Scientist: How does a nanobody grip a surface that mixes acidic side chains, polar amides and exposed hydrophobic patches? That is the problem with this site on the target, a protein from Erythrobacteraceae annotated as Integron.

The target: MARLTFLLIAAGLSLSACSGDASDRDSAGGPTARTLPEVAAQPVRIGFDGPRFDACAGYGVVTNLNPRGDNYLSVRAAPNGNAEEIDRLGPNKGVSMCQQVGNWIGVVYAEEGEEGEGIDRCGTGSPVPNVRVYEGPCKSGWVNENFVELVAG

The starting nanobody: QVQLVESGGGLVQAGGSLRLSCAASGRTKSIRSMGWFRQAPGKEREIVGAIRWLGSAAYYADSVRGRVTISRDYAQNTVYLQMNSLKPEDTAVYYCAADTVSDNYIVTAEEDYDYWGQGTQVTVSS

Here is the predicted structure of the unmutated complex.
Amino acid sequence: MARLTFLLIAAGLSLSACSGDASDRDSAGGPTARTLPEVAAQPVRIGFDGPRFDACAGYGVVTNLNPRGDNYLSVRAAPNGNAEEIDRLGPNKGVSMCQQVGNWIGVVYAEEGEEGEGIDRCGTGSPVPNVRVYEGPCKSGWVNENFVELVAG
Amino acid sequence: QVQLVESGGGLVQAGGSLRLSCAASGRTKSIRSMGWFRQAPGKEREIVGAIRWLGSAAYYADSVRGRVTISRDYAQNTVYLQMNSLKPEDTAVYYCAADTVSDNYIVTAEEDYDYWGQGTQVTVSS
């Protein structure tokens, strides 16, 4: 994946209609550009409202997908568009909204086919004693905030 | 760019109640916290309370604790301030404010809020 140069990023802020991410030049890469290390996975954390409130405060649904194009939302291993895609969610998929990092939401969600077992199957509708990495039975990862609509808080 | 419009101010007798509304528009997904502030004549603007957009916990200033409640209608992008047992010292211009940068935590300092409404007057008569 190519990144825009730093100068193009600065000049392109008003023209950020350019598609996709483009890589900056890696000044440490020598004559063959070396990519930066792969973006490390970042687990989703829960419990930011404290031990008297649900571990994840929000519940949302996947929205704003293009039904005539890629009709799915990428779930990423870290809150970064260059991070590994670890899953894909369809329209209206329900997710717990647990953590915010910039434009990224750390979400927790049941696997397809297991969604009808109640809101607390993932443990996100119950308190945890402190902020911690999600280690429950459900899937987790990072999605761009523009494609999740908060429906319950 | 977030726009905030307060409404619901007015004249009320001491001991009464009033509900203020703050409608948000524009890039509302960028909102992290919403706060209510007030400024009485001749005084500095002070926080009344705040809530995370994605969160259930709320902060309330000591001067109003037990008398106010902040709530949100996420479908309408609106935050409410319910004020009960109003006192003449609650007379002030009330402002709604939004923080668009502070992930996961309530902010309470005025300088951490990026967008402000124009204010709505609340007058509590004795």
């Amino acid at each position: 994946m190519a990144r825009l140069t730093f100068l193009l990023i600065a000049a392109g802020l008003s023209l950020s209609a350019c598609s996709g991410d483009a890589s900056d030049r890696d000044s440490a890469g020598g004559p063959t550009a070396r990519t930066l290390p792969e973006v490390a996975a970042q687990p989703v954390r829960i419990g930011f409202d404290g031990p008297r409130f649900d571990a994840c405060a929000g519940y949302g649904v996947v929205t704003n997908l293009n039904p005539r194009g890629d009709n799915y939302l990428s779930v990423r291993a870290a809150p970064n568009g260059n991070a590994e895609e670890i899953d894909r969610l369809g329209p209206n998929k329900g997710v717990s909204m647990c953590q915010q990092v910039g434009n990224w939401i750390g979400v927790v969600y049941a696997e397809e086919g297991e969604e009808g077992e109640g809101i607390d199957r993932c443990g996100t509708g119950s308190p945890v004693p402190n902020v911690r990495v999600y280690e429950g039975p459900c899937k987790s990862g990072w999605v761009n905030e523009n494609f999740v609509e908060l429906v319950a808080g | 760019q977030v726009q905030l419009v307060e409404s619901g101010g007015g004249l009320v007798q001491a001991g009464g109640s009033l509900r203020l509304s703050c409608a948000a528009s524009g890039r509302t997904k960028s909102i992290r916290s919403m706060g209510w502030f007030r400024q009485a004549p001749g005084k500095e603007r002070e926080i009344v309370g705040a809530i995370r957009w994605l969160g259930s916990a709320a902060y309330y200033a000591d001067s109003v604790r037990g008398r106010v409640t902040i709530s949100r209608d996420y479908a309408q992008n609106t935050v409410y301030l319910q004020m009960n047992s109003l006192k003449p010292e609650d007379t002030a211009v009330y402002y709604c404010a939004a923080d668009t940068v502070s992930d996961n935590y309530i902010v309470t300092a005025e300088e951490d809020y990026d967008y402000w409404g124009q204010g709505t007057q609340v007058t509590v008569s004795s």

Colleague: Charged and polar groups need partners to replace the water they shed, while hydrophobic ones need a close fit. All structures here, and all verdicts on binding, are computed rather than measured. Numbering runs sequentially along each chain, not by an antibody scheme.

Scientist: Does binding get better or worse with S56N in the binder's CDR2?

Colleague: Most likely neither. Like Ser56, the asparagine lies against target Phe53 and hydrogen-bonds through its backbone to target Asp49. An added bond to the target's Ala57 backbone brings no clear benefit, so the starting design remains the current lead.

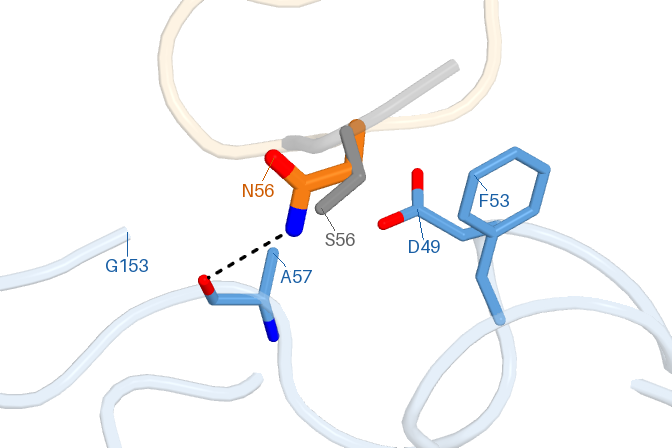
S56N with target Asp49, Phe53, Ala57 and Gly153, showing the old side chain in gray, the new in orange and the target in blue. The close-ups each come from a single predicted structure, whose polar contacts are dashed; only those that persist from model to model count as bonds in the text.

Scientist: Is R32G, in CDR1, likely to gain or lose affinity?

Colleague: Predicted affinity roughly holds. Arg32 touches target Gln100, bonds to the Gly102 backbone and forms a salt bridge with Glu145. Glycine does none of this, but the nanobody docks differently, so the tie says little about arginine's value in the original pose. Arg32 stays.

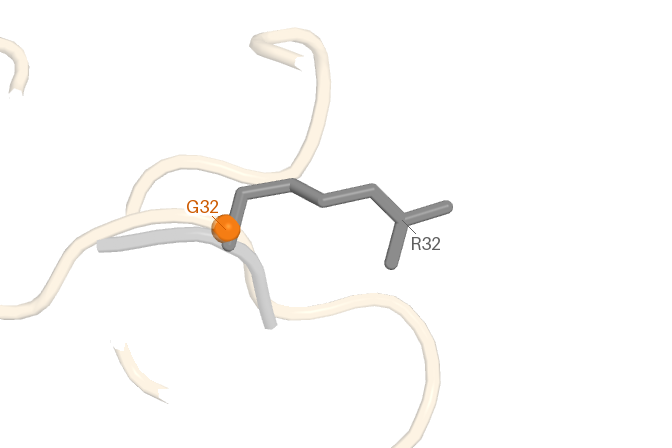
R32G, with the old binder laid onto the new pose and no target residue close enough to draw.

Scientist: Which way does binding move with R52D, in CDR2?

Colleague: Downward, in the prediction. Neither residue makes steady contact with the target, so direct contacts don't explain it. The pose changes, perhaps because a negative charge suits this acidic site poorly.

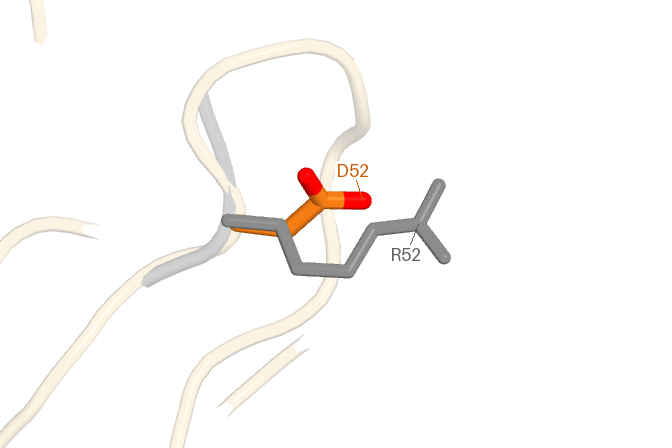
R52D, with the old binder laid onto the new pose and no target residue near enough to show.

Scientist: Does binding go down after D103L, in CDR3?

Colleague: Yes, it is predicted to fall sharply. The binder's Asp103 rests against target Gln100 and Val101 and hydrogen-bonds to the Gly102 backbone. Leucine's side chain cannot make that bond, which may be why no reliable pose emerges.

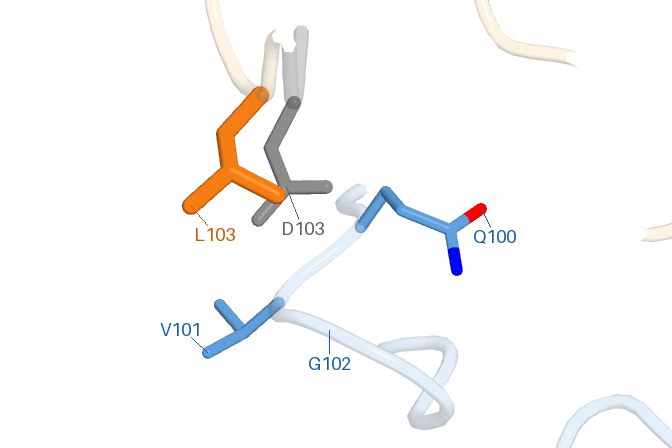
D103L laid onto the earlier design's pose, with target Gln100, Val101 and Gly102.

Scientist: With Y105A, also in CDR3, would the complex be more or less stable?

Colleague: More stable, as modelled. Tyr105 leans on target Phe48, whereas alanine has no lasting contact. That loss doesn't explain a gain, though the smaller residue might let the loop settle more easily. This design becomes the current lead.

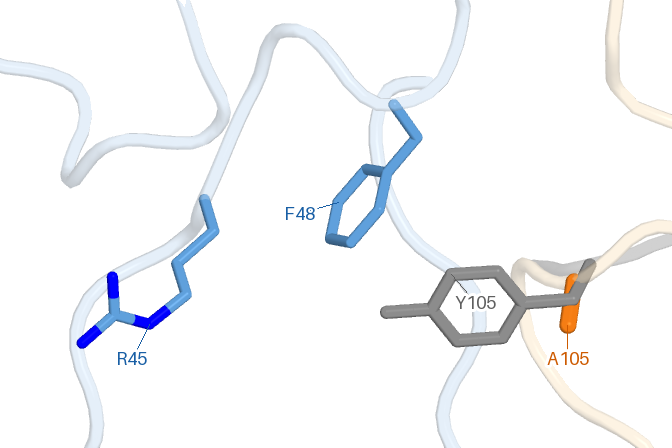
Y105A beside target Arg45 and Phe48.

Scientist: Should I prioritize M34I, in CDR1?

Colleague: There is no particular reason to, since expected binding is about unchanged. Neither methionine nor isoleucine engages the target steadily, and one hydrophobic residue seems to serve as well as the other. Met34 stays.

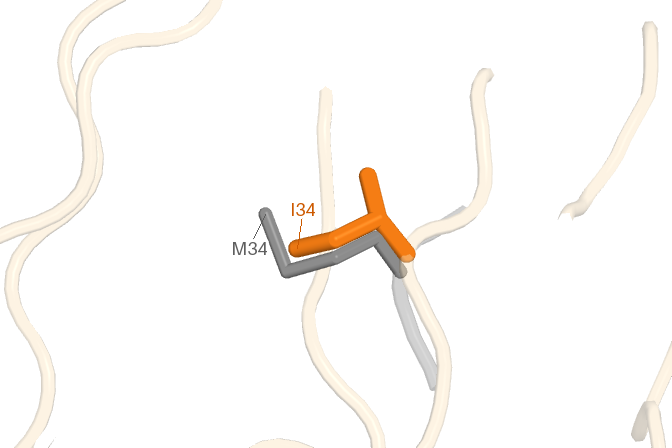
M34I, with no target residue close enough to draw.

Scientist: Is binding better or worse with R52E?

Colleague: Much worse, most likely. In the current lead, Arg52 forms a salt bridge with target Asp49. Glutamate would set acid against acid, and the design has no dependable pose. Together with the aspartate result, this suggests that negative charge is unwelcome here.

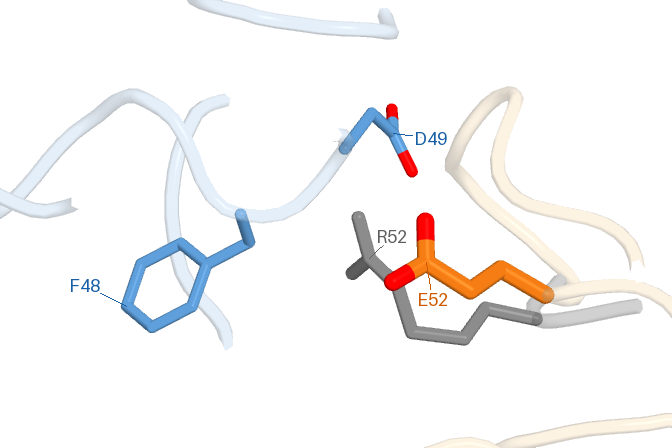
R52E laid onto the earlier design's pose, with target Phe48 and Asp49.

Scientist: Would G55N, in CDR2, gain or lose affinity?

Colleague: It is likely to lose a great deal. Gly55 only grazes the target's Asp49 and Ala57, yet with asparagine the complex cannot be modelled convincingly. There may be no room for a side chain, or the turn may need glycine's flexibility.

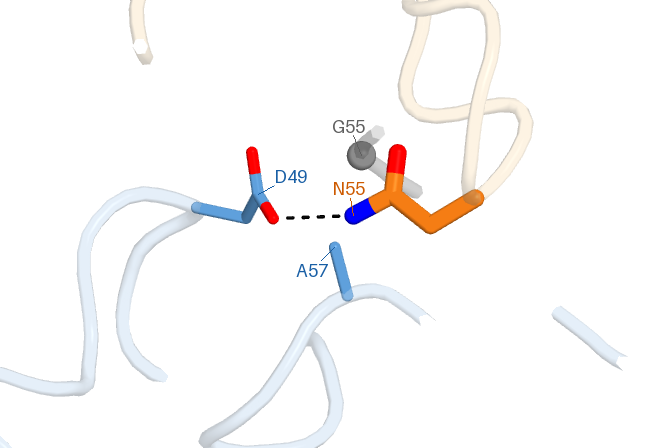
G55N near target Asp49 and Ala57.

Scientist: In which direction does D103V take binding?

Colleague: Steeply downward, by the prediction, and the pose becomes uncertain. Valine is closer to aspartate in size than leucine is, but it too lacks a polar group for the target's Gly102 backbone. Hydrophobic contact with target Val101 is apparently no substitute.

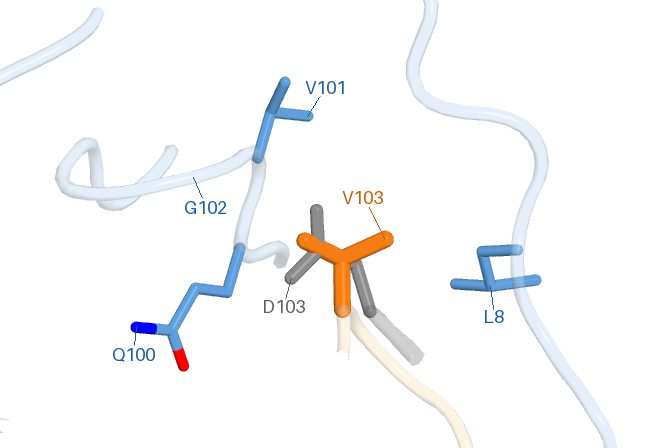
D103V with target Leu8, Gln100, Val101 and Gly102.

Scientist: And does binding drop with D103G?

Colleague: Yes, a large drop is expected, again without a trustworthy pose. Glycine cannot crowd the target's Gln100 or Val101, so the trouble at this position seems to be the loss of aspartate itself.

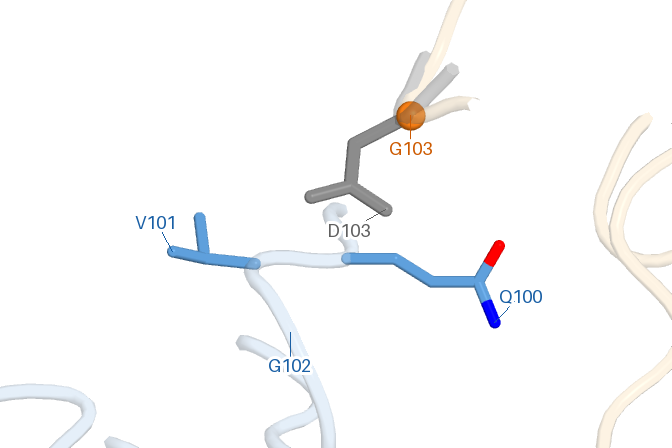
D103G with target Gln100, Val101 and Gly102.

Scientist: If W53R goes into CDR2, is the complex more or less stable?

Colleague: It is computed to be more stable. Trp53 merely brushes target Leu150, while arginine settles against it. The binder's Arg52 gains contact with target Phe48, and its framework Tyr74 with Val151, although its Lys29 loses a bond to the target's Val148 backbone. A flexible, positive side chain may fit this acidic surface better than a rigid ring. The current lead now carries Y105A+W53R.

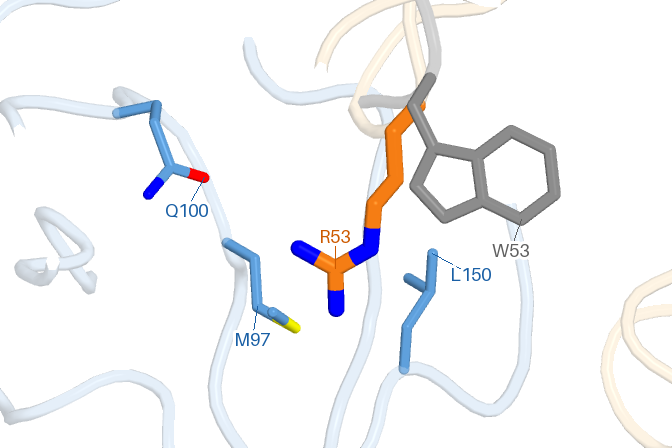
W53R with target Met97, Gln100 and Leu150.

Scientist: Does R32L deserve priority?

Colleague: No, predicted binding falls a long way. Leucine still touches target Gln100 but gives up the Gly102 bond and the Glu145 salt bridge. The binder's Arg53 picks up a bond to Gln100, but its Leu54 and Tyr74 lose contacts along target Leu150 to Ala152. Glycine got by in a different pose on an earlier design, so arginine's polar contacts seem to matter for this particular arrangement.

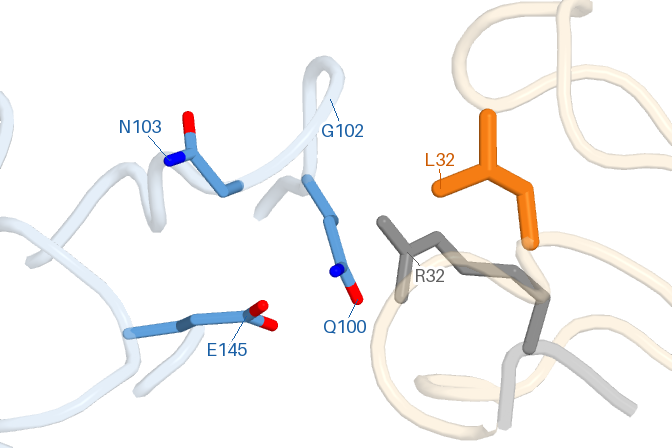
R32L with target Gln100, Gly102, Asn103 and Glu145.

Scientist: Does S56A make binding worse or better?

Colleague: Better, most likely. Alanine keeps the backbone bond to target Asp49 and the contact with Phe53, while the binder's Tyr74 gains a hydrogen bond to the target's Gly153 backbone. Since asparagine only matched serine, polarity seems to add little, and a methyl group may suit the aromatic ring. The current lead becomes Y105A+W53R+S56A.

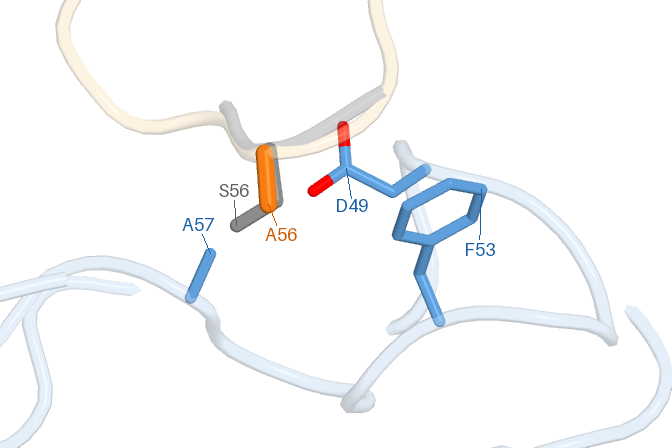
S56A with target Asp49, Phe53 and Ala57.

Scientist: On this lead, is D103G likely to gain or lose affinity?

Colleague: It is likely to lose heavily here too. This time there is a pose, in which glycine just skims target Gln100, without the Val101 contact or the Gly102 bond. The binder's Leu54 reaches target Ile105 and its Ala57 bonds to Asp49, but its Tyr74 lets go of Val151 and Gly153, and its Lys29 of Glu145. The gains evidently fail to compensate.

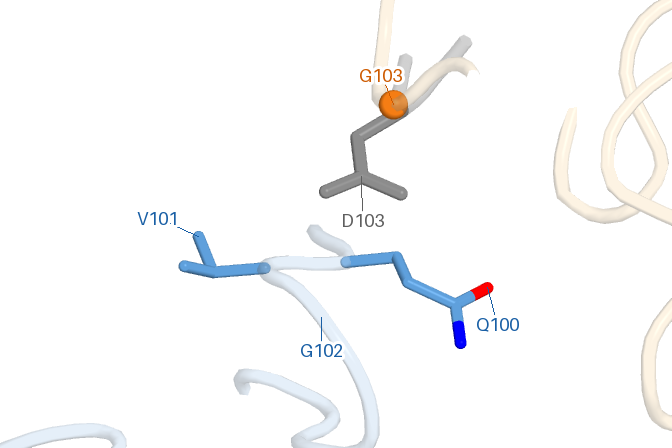
D103G with target Gln100, Val101 and Gly102.

Scientist: Where does binding go with R32K?

Colleague: Down, according to the model. Lysine keeps the contact with target Gln100 and the Gly102 bond, but misses the Glu145 salt bridge. The binder's Leu54 and Ala57 make new contacts, while its Tyr74 loses target Val151 and Gly153. In this pose, arginine's longer, forked tip seems to reach both polar partners where lysine cannot.

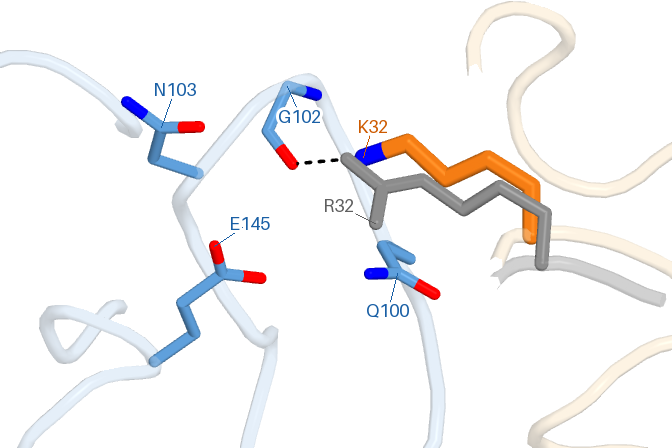
R32K with target Gln100, Gly102, Asn103 and Glu145.

Scientist: Does binding fall after K29R, in CDR1?

Colleague: No, it is predicted to stay about level. Arginine preserves the salt bridge with target Glu149 and the contact with Asn146, losing only the touch on Glu145. Either positive residue appears to serve, and Lys29 is retained.

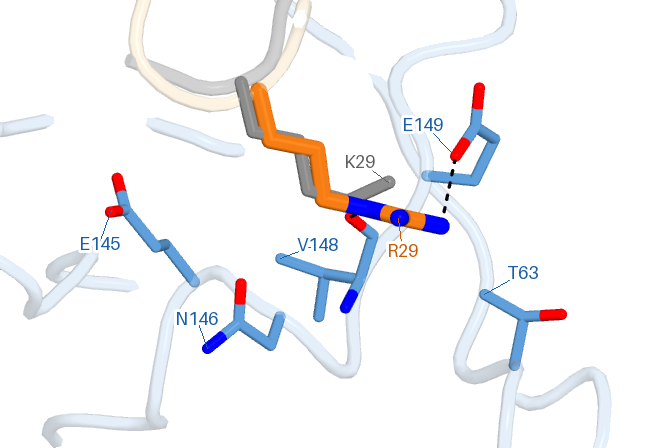
K29R with target Thr63, Glu145, Asn146, Val148 and Glu149.

Scientist: Would N104L, in CDR3, leave the complex more or less stable?

Colleague: Far less stable, in the prediction. Asn104 nestles against target Phe48, Gln99 and Gln100 and hydrogen-bonds to the Gln100 backbone. Leucine has a similar shape but no amide, and yields no credible pose, suggesting that the hydrogen bond matters.

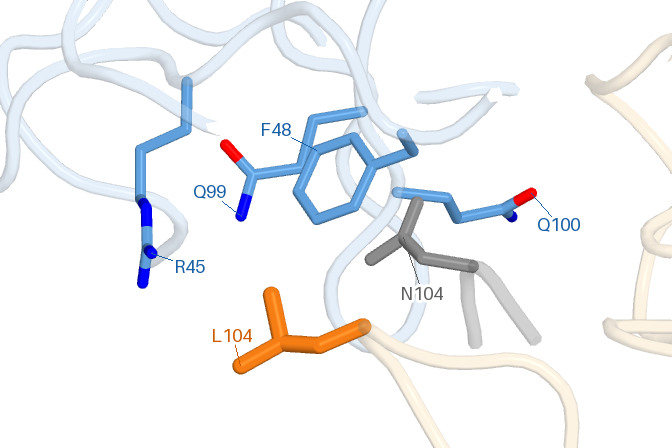
N104L laid near target Arg45, Phe48, Gln99 and Gln100.

Scientist: Which design comes out best overall?

Colleague: The one with Y105A+W53R+S56A. It is predicted to bind far better than the start, with a confidently modelled interface.

Its sequence: QVQLVESGGGLVQAGGSLRLSCAASGRTKSIRSMGWFRQAPGKEREIVGAIRRLGAAAYYADSVRGRVTISRDYAQNTVYLQMNSLKPEDTAVYYCAADTVSDNAIVTAEEDYDYWGQGTQVTVSS

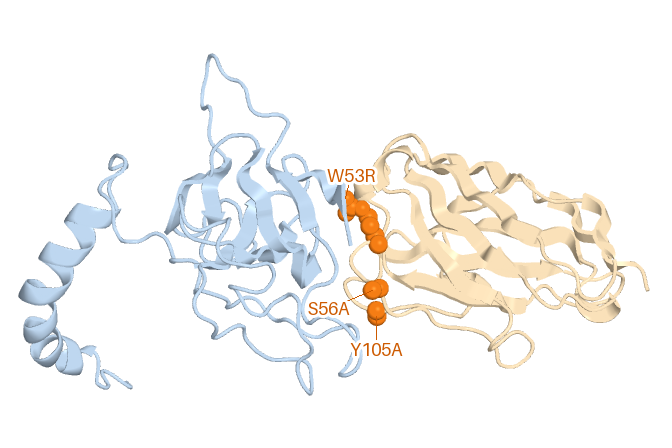
The final complex, with the target pale blue, the binder pale orange and side chains that differ from the start as orange spheres.

Scientist: So what does this target want from a binder?

Colleague: The predictions favor polar anchors in CDR3, with Asp103 and Asn104 bonding to the target's backbone at Gly102 and Gln100. They also favor positive residues facing its acids: binder Arg32 at Glu145, Arg52 at Asp49, and lysine or arginine at position 29 beside Glu149.

Around these, they favor a compact CDR2 turn, with Gly55 and Ala56 near target Asp49 and Phe53. Arginine is preferred to tryptophan at binder position 53, and alanine to tyrosine at 105. The binder's Leu54 and Tyr74 cover the patch around target Leu150, though no mutation tests them directly.

The predictions argue against acids at binder position 52, asparagine at 55, leucine or lysine at 32, and trading the CDR3 anchors for nonpolar residues.